The target is a bacterial NFACT RNA-binding domain-containing protein, possibly just one domain of it.

Target sequence: MMPEVFEYVLPGDWIVLAGKTDADNDRLSLKIAKSDDWWFHVRGMPGSHVILRAKKGVEPDRETLKRAAAIAAYHSKARNGGVVAVSCTQARYVSKPPGAKPGTVSIRKEIVLKVHPGIEER

Starting nanobody, numbered sequentially along the chain: EVQLVESGGGLVQAGESLRLSCAASGSIRGAIIIGWYRQPPGKQREGVAAIYSGDTIFYAESVKGRFAISKANAKNTVYLQMNSLRPEDTAVYYCKVSRTRQTYWGQGTQVTVSS

Predicted structure:
Amino acid sequence: MMPEVFEYVLPGDWIVLAGKTDADNDRLSLKIAKSDDWWFHVRGMPGSHVILRAKKGVEPDRETLKRAAAIAAYHSKARNGGVVAVSCTQARYVSKPPGAKPGTVSIRKEIVLKVHPGIEER
Amino acid sequence: EVQLVESGGGLVQAGESLRLSCAASGSIRGAIIIGWYRQPPGKQREGVAAIYSGDTIFYAESVKGRFAISKANAKNTVYLQMNSLRPEDTAVYYCKVSRTRQTYWGQGTQVTVSS
């Protein structure tokens, strides 16, 4: 089945994709994401996997990373809460442990961003 | 607004090839998802092939190795090369372009594969 995702465009024409289901999350994180793409997920609770597409020769600034993290928080159980801790790493550091359930992955080289849930439209 | 017009469908025998084209009325360079979907007789529309932003390509398992999606940004055109066609590939094929939370669909082109 074709992966289903939510799509967002951030200032600077940065593309963000968010998975809709656990199976979509796996395909997004493991098949659609490229090694240098940025990966986001709320810490310690269910939520979408979120990918910020890397641009060749351009690093996202802190505000861009925080906006992508806010989208991950928006697509989580913490959507209507206050500040949410969001894990951030590059897709190369995301892997599927043998036998893991759909939507469950392991990550390395995590940084944590604290953000309010929200989408760029505000 | 982007208008999409598919062409290249038709009636062919099993094992033959067709190439579908989808001409866009505007630029497809910034599209987030560009894809082909199909609706077989009496069934719901299903995804066939898509190009995601960053040029990642995904194929439905049933067409992998037989179909190839491509695009020509300078021509605002998306292609689907369909090789080794089977009767079960019979469907109306639709082009889809997504950009900035807007999704555009073509009107569809019929592909009929006889045995």

Every structure here, and every gain, loss or tie in binding, is a computational estimate rather than a measurement.

## Tyr52His, Asp55Ile, Arg101Phe

Next to the parent, here the starting nanobody, this triple mutant is predicted to bind worse. In the parent's CDR2, Tyr52 hydrogen-bonds to the backbone of target Pro3 and rests on target Ile32, while Asp55 grazes target Lys34. Arg101 in CDR3 makes a salt bridge to target Glu121, which phenylalanine cannot do. The mutant has no reliable pose, and the cost can't be assigned to any one mutation.

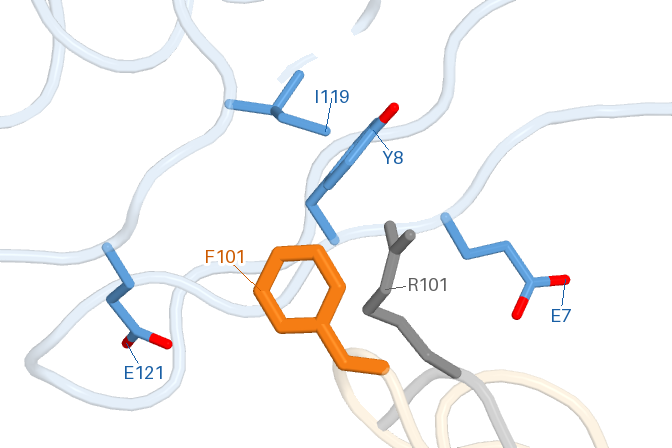
Arg101Phe near target Glu7, Tyr8, Ile119 and Glu121, with the old side chain gray, the new one orange and target residues blue. Only one of the repeated predictions is pictured each time, with dashes for its possible hydrogen bonds; the description keeps to bonds found in a majority of the models.

## Ile33Thr, Tyr52Phe, Arg101Val

Introduced together, these mutations produce a predicted loss in binding. They shrink Ile33 in CDR1, which lies against target Glu7, and remove both the Tyr52 hydroxyl and the charge that pairs with target Glu121. Any of these could matter, and the mutant's placement is too uncertain to show new contacts.

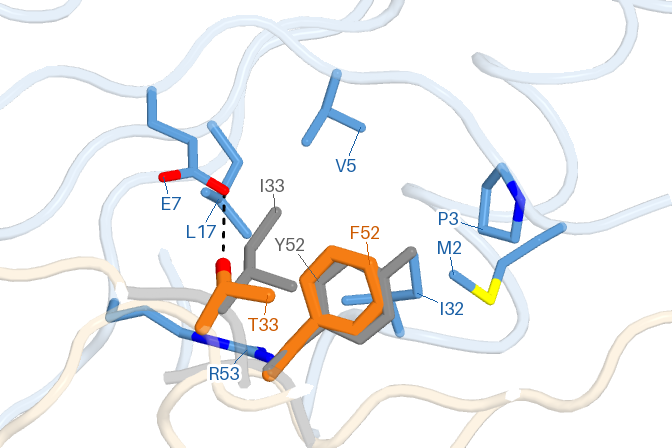
Tyr52Phe and Ile33Thr with target Pro3, Glu7 and Ile32.

## Tyr52Ser

The predicted change in binding for Tyr52Ser is a decrease. No dependable pose emerges, but serine is probably too short to span target Pro3 and Ile32 as tyrosine does, even though it keeps a hydroxyl.

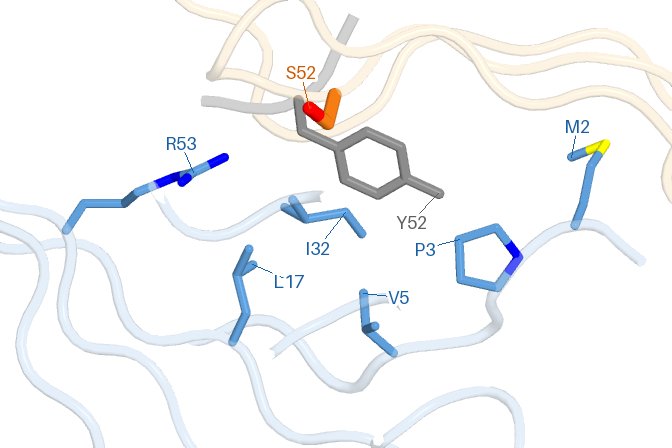
Tyr52Ser with target Met2, Pro3 and Ile32.

## Phe58Tyr

Compared with the parent, the Phe58Tyr mutant is expected to bind about equally well. Phe58 in CDR2 lies against target Met2, Pro3 and Arg27. Tyrosine preserves the ring, which may explain the tie, though the model can't say where the added hydroxyl goes. The parent keeps Phe58.

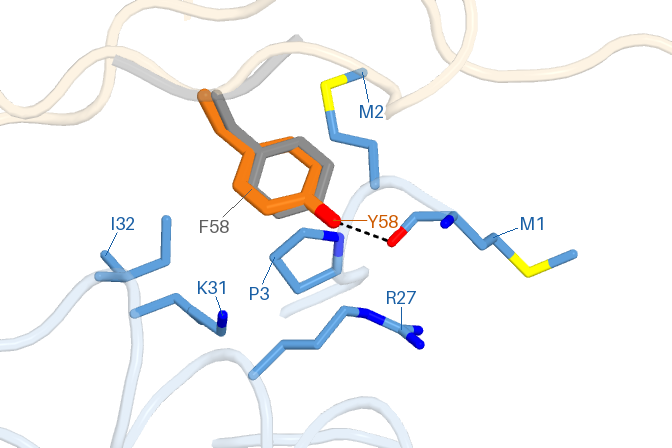
Phe58Tyr with target Met2, Pro3, Arg27 and Lys31.

## Ser53Phe

Ser53Phe produces a predicted gain in binding. This CDR2 serine touches target Ile15 and hydrogen-bonds through its backbone to target Arg53. Phenylalanine contacts both and also reaches target Leu17 and Ile32, so it seems to fill a hydrophobic patch between the strands and the helix.

Nearby, binder Tyr37, Tyr52 and Phe58 pick up packing against target Met2, Pro3 and Lys31, respectively. Binder Gly54 and Thr56 give up hydrogen bonds to target Lys34 and Ile32, and binder Ile32 leaves target Val9. The extra burial apparently outweighs those losses, and this mutant becomes the parent.

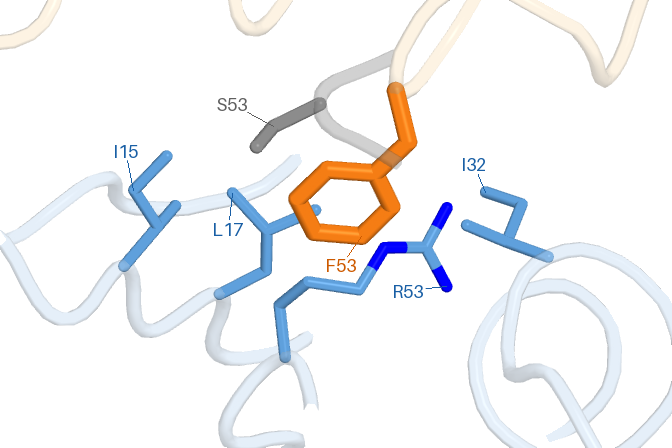
Ser53Phe with target Ile15, Leu17, Ile32 and Arg53.

## Tyr52His

For Tyr52His, the computed change in binding is a large decrease. The parent's tyrosine covers target Pro3 and Ile32 and bonds to the Pro3 backbone. Histidine is aromatic too, but smaller and more polar, so it plausibly suits these nonpolar neighbours poorly. Its own contacts remain unresolved.

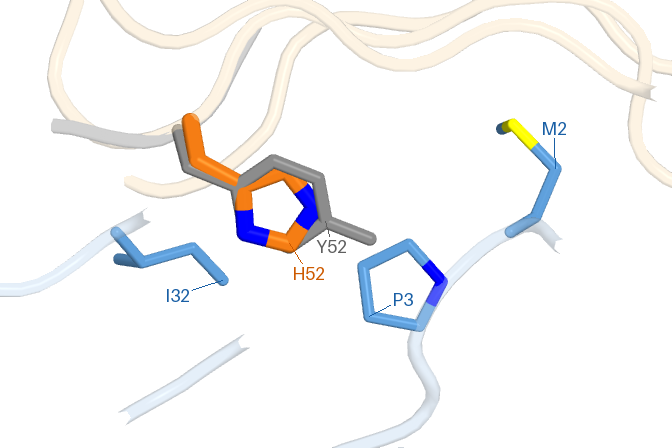
Tyr52His with target Met2, Pro3 and Ile32.

## Ile32Gly, Tyr52Met, Tyr59Ser

Against the parent, this mutant is predicted to bind worse. Glycine removes the CDR1 side chain that touches target Ile15, and methionine replaces the ring at 52 with a flexible chain. Tyr59 in CDR2 only brushes target Met1 and Met2. Lost packing is a reasonable guess, but there is no trustworthy pose to check it against.

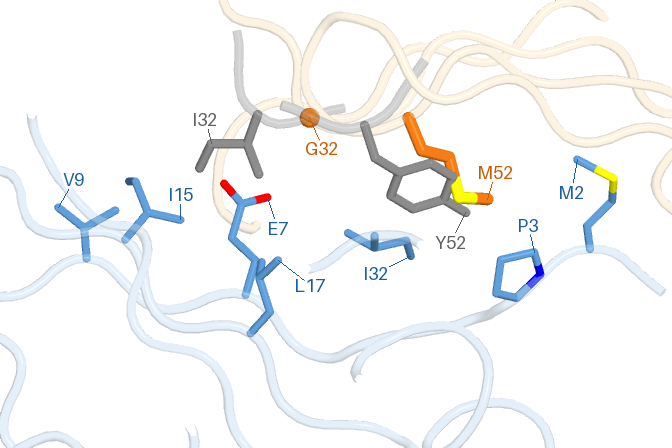
Tyr52Met and binder Ile32Gly with target Pro3, Ile15 and Ile32.

## Asp55Trp

Putting Asp55Trp into the parent produces a modelled loss in binding. With Phe53 in place, Asp55 forms a salt bridge with Lys34 in a target loop. The mutant can't be placed with confidence, but trading that negative charge for a bulky neutral ring is a likely cause.

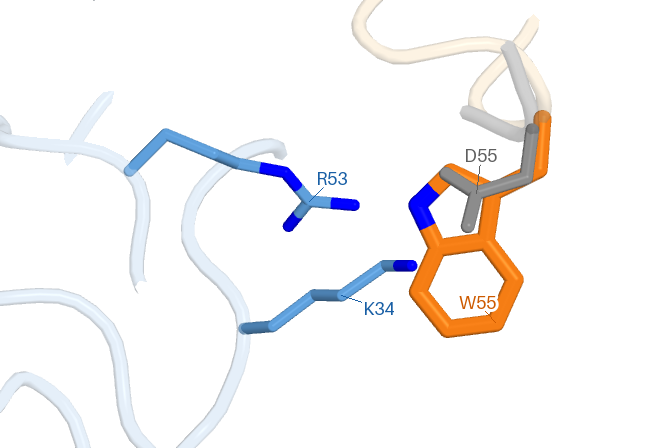
Asp55Trp with target Lys34 and Arg53.

## Phe53Gln, Asp55Tyr, Thr56Trp

The predicted effect of these mutations on binding is a large decrease, and the model finds no convincing pose. Glutamine puts a polar group where Phe53 meets target Ile15, Leu17 and Ile32, and tyrosine removes the charge facing target Lys34. Tryptophan adds bulk where Thr56 touches target Ile32 and hydrogen-bonds to Lys34. Their separate costs are unknown.

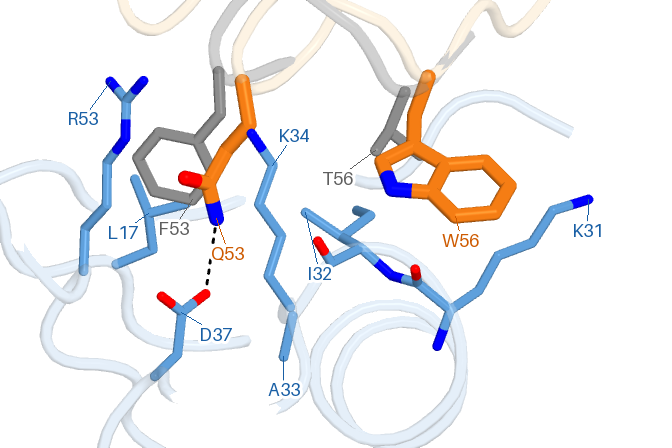
Phe53Gln and Thr56Trp with target Leu17, Ile32, Lys34 and Arg53.

## Ile33Lys, Tyr52Met, Phe53Glu

Relative to the parent, this mutant is expected to bind far worse. Lysine at 33 could in principle pair with target Glu7, which Ile33 touches. However, the rings at 52 and 53 both go, and glutamate brings a charge to the patch around target Ile15 and Leu17. That looks costly, although no credible complex is available to confirm it.

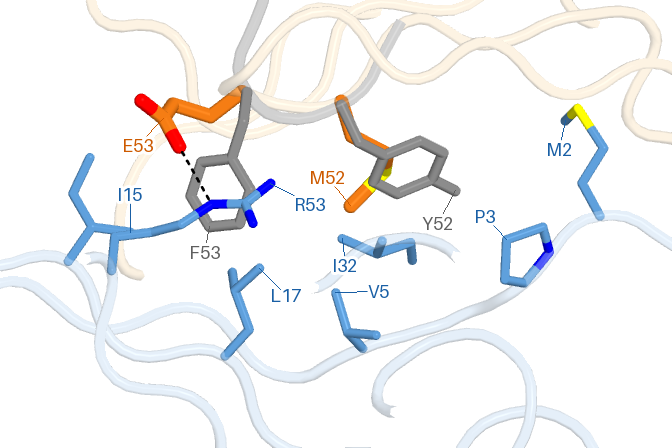
Phe53Glu and Tyr52Met with target Pro3, Ile15, Leu17 and Ile32.

## Tyr52Asn

Tyr52Asn produces a large predicted loss in binding, with an uncertain pose. Asparagine can hydrogen-bond, but offers little nonpolar surface to target Pro3 and Ile32. Taken with serine and histidine, it suggests that polar groups can't substitute for a large ring here.

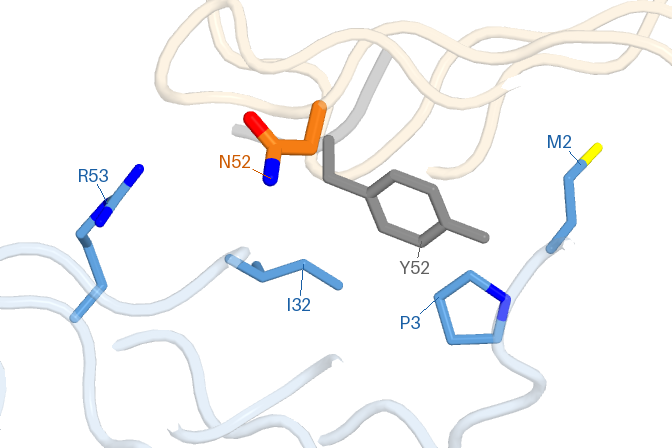
Tyr52Asn, laid onto the parent's pose, with target Met2, Pro3, Ile32 and Arg53.

## Tyr52Trp

The computed change in binding for Tyr52Trp is a large increase. Tryptophan gives up the hydrogen bond to target Pro3, keeps the packing on Pro3 and Ile32, and extends to target Val5. This suggests that nonpolar coverage matters more here than the hydrogen bond.

Other shifts may contribute. Binder Tyr59 gains a backbone hydrogen bond with target Met1, and Arg101 reaches target Val9 and forms a salt bridge with Asp13. Binder Ile33, Tyr37 and Thr56 lose their packing on target Glu7, Met2 and Ile32, respectively. Trp52 joins Phe53 in the parent.

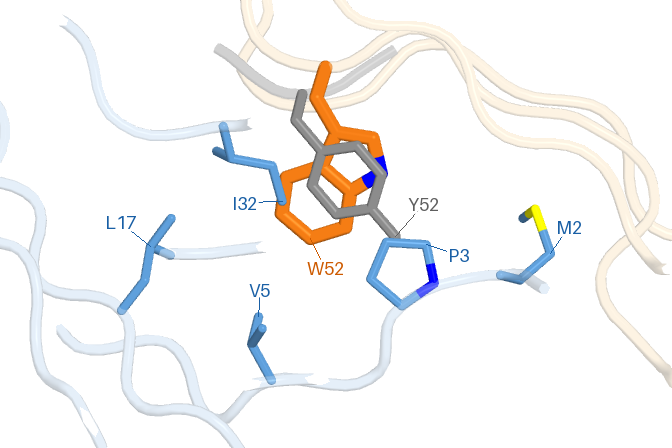
Tyr52Trp with target Pro3, Val5 and Ile32.

## Ala50Phe

Next to the parent, the Ala50Phe mutant is predicted to bind far worse. Either side chain at this CDR2 position touches target Met2, so the ring finds no new partner, while binder Thr100 loses contact with target Asp13. Crowding is possible, but the contacts don't explain a drop this large.

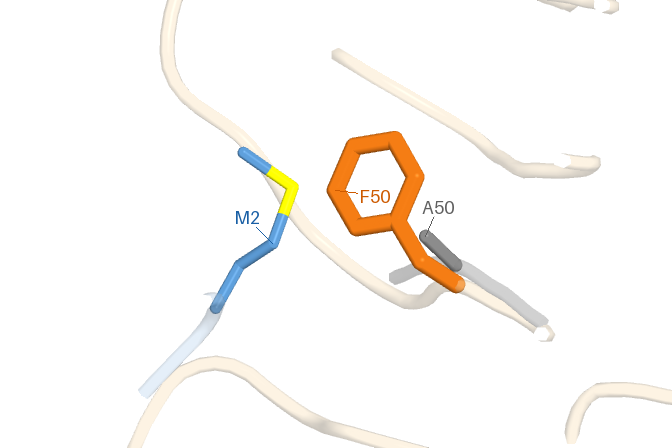
Ala50Phe with target Met2.

## Thr56Ser

Introduced alone, Thr56Ser produces a predicted loss in binding. Threonine now rests against target Lys31, whereas serine only skims Lys31, Ile32 and Lys34. In this parent, the methyl group seems to help maintain contact with the helix.

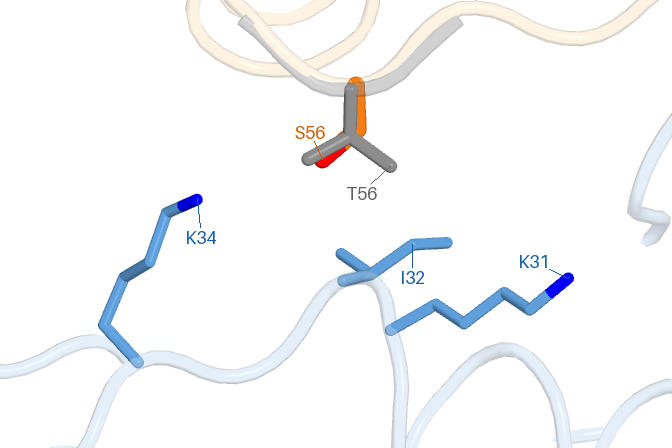
Thr56Ser with target Lys31, Ile32 and Lys34.

## Trp52Phe, Thr56Ser, Phe58Tyr

The modelled change in binding for this combination is an increase. Phe52 lets go of target Val5, keeps Pro3 and Ile32, and adds Met2 and Leu17. Ser56 leaves target Lys31 to sit against Ile32, hydrogen-bonding to its backbone and to target Arg53. Tyr58 exchanges target Ile32 for Met2, retains Pro3, Arg27 and Lys31, and hydrogen-bonds to Arg27 and the Met1 backbone.

Elsewhere, Phe53 reaches target Ile51, and binder Ile32 and Ile33 meet target Glu7. Binder Tyr59 loses its bond to target Met1, and Thr100 leaves target Val9 and Asp13.

All three mutations are carried forward, and none can take the credit alone. Thr56Ser by itself is unfavorable and Phe58Tyr is neutral in the starting design, so their value probably depends on how the neighbouring side chains settle.

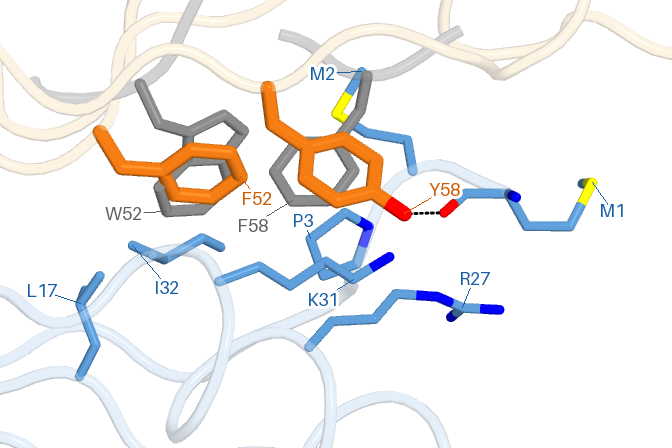
Phe58Tyr and Trp52Phe with target Met1, Met2, Pro3, Leu17, Arg27 and Ile32.

## Asp55Gly, Ser56Leu, Ser98Asn

Compared with the parent, this mutant is predicted to bind far worse. Glycine can't make Asp55's salt bridges to target Lys34 and Arg53, and leucine lacks the hydroxyl that Ser56 offers target Ile32 and Arg53. Asparagine may also disturb the hydrogen bond from Ser98 in CDR3 to target Glu7. With no well-defined pose, a broken polar network remains an inference.

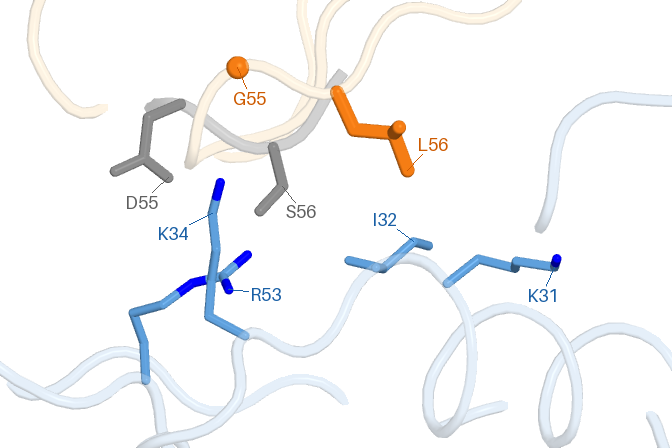
Ser56Leu and Asp55Gly with target Lys31, Ile32, Lys34 and Arg53.

## Phe53Trp

Phe53Trp produces a large computed loss in binding. Tryptophan still touches target Ile15, Leu17, Ile32 and Arg53, but not Ile51. Binder Phe52 also loses target Leu17, and Ser56 loses its packing and hydrogen bond with target Ile32. The larger ring seems to overfill the site and displace its neighbours.

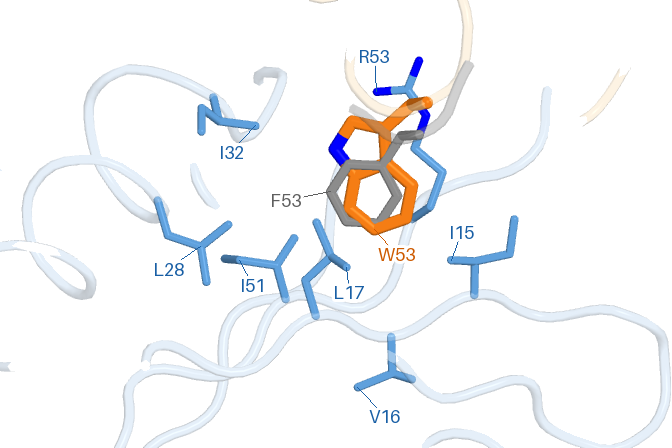
Phe53Trp with target Ile15, Leu17, Ile32, Ile51 and Arg53.

## Tyr58Ile

For Tyr58Ile, predicted binding is essentially unchanged. Isoleucine drops the hydrogen bonds to target Met1 and Arg27 and the packing against Arg27 and Lys31, but keeps Met2 and Pro3 and adds target Ile32. Nonpolar contact may be enough at this position. The parent retains Tyr58.

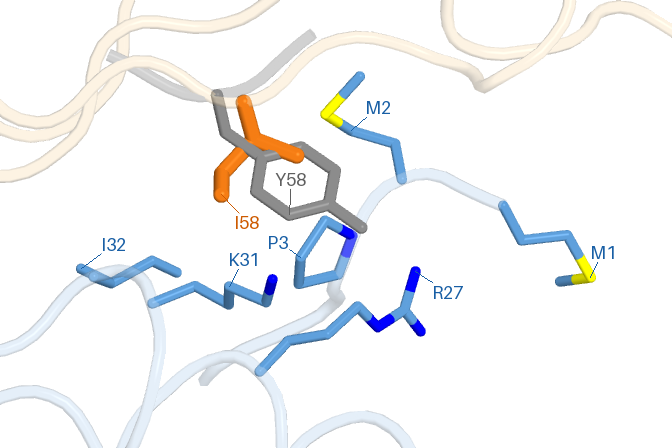
Tyr58Ile with target Met2, Pro3, Arg27 and Ile32.

## The best design and what the predictions favor

The best design carries Tyr52Phe, Ser53Phe, Thr56Ser and Phe58Tyr. It has a confidently modelled interface and is predicted to bind far better than the starting nanobody.

Final sequence: EVQLVESGGGLVQAGESLRLSCAASGSIRGAIIIGWYRQPPGKQREGVAAIFFGDSIYYAESVKGRFAISKANAKNTVYLQMNSLRPEDTAVYYCKVSRTRQTYWGQGTQVTVSS

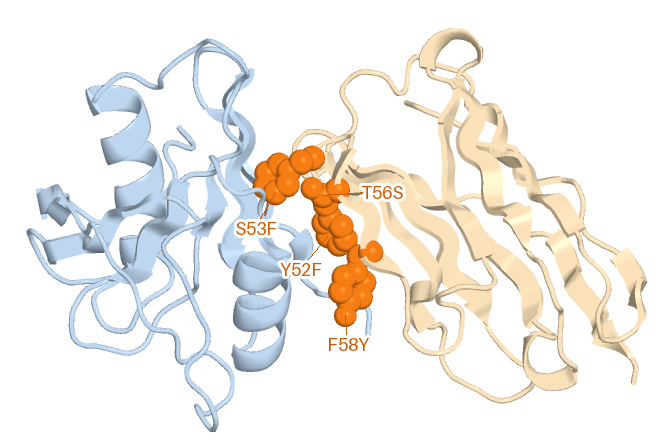
The whole final complex, with the target pale blue, the binder pale orange and side chains that differ from the start as orange spheres.

The predictions favor a hydrophobic core built on CDR2. Binder position 53 does best with phenylalanine against target Ile15, Leu17, Ile32 and Ile51, with serine apparently too small and tryptophan too large. Position 52 wants a large aromatic side chain over target Pro3 and Ile32, either tryptophan or, alongside Ser56 and Tyr58, phenylalanine. Position 58 is more forgiving, accepting an aromatic ring or isoleucine near target Met2 and Pro3.

Around that core, the predictions favor aspartate at 55 facing target Lys34 and Arg53, and a small hydroxyl-bearing residue at 56, where the choice between serine and threonine depends on the neighbours. Binder Ile32, Ile33, Ser98 and Arg101 meet target Glu7, and Arg101 also pairs with Glu121. These are sensible to keep, though they are only ever changed in combination.

The changes to avoid, on these predictions, are smaller polar residues at 52, a bulky ring in place of Ala50 or Asp55, and probably polar or charged residues at 53.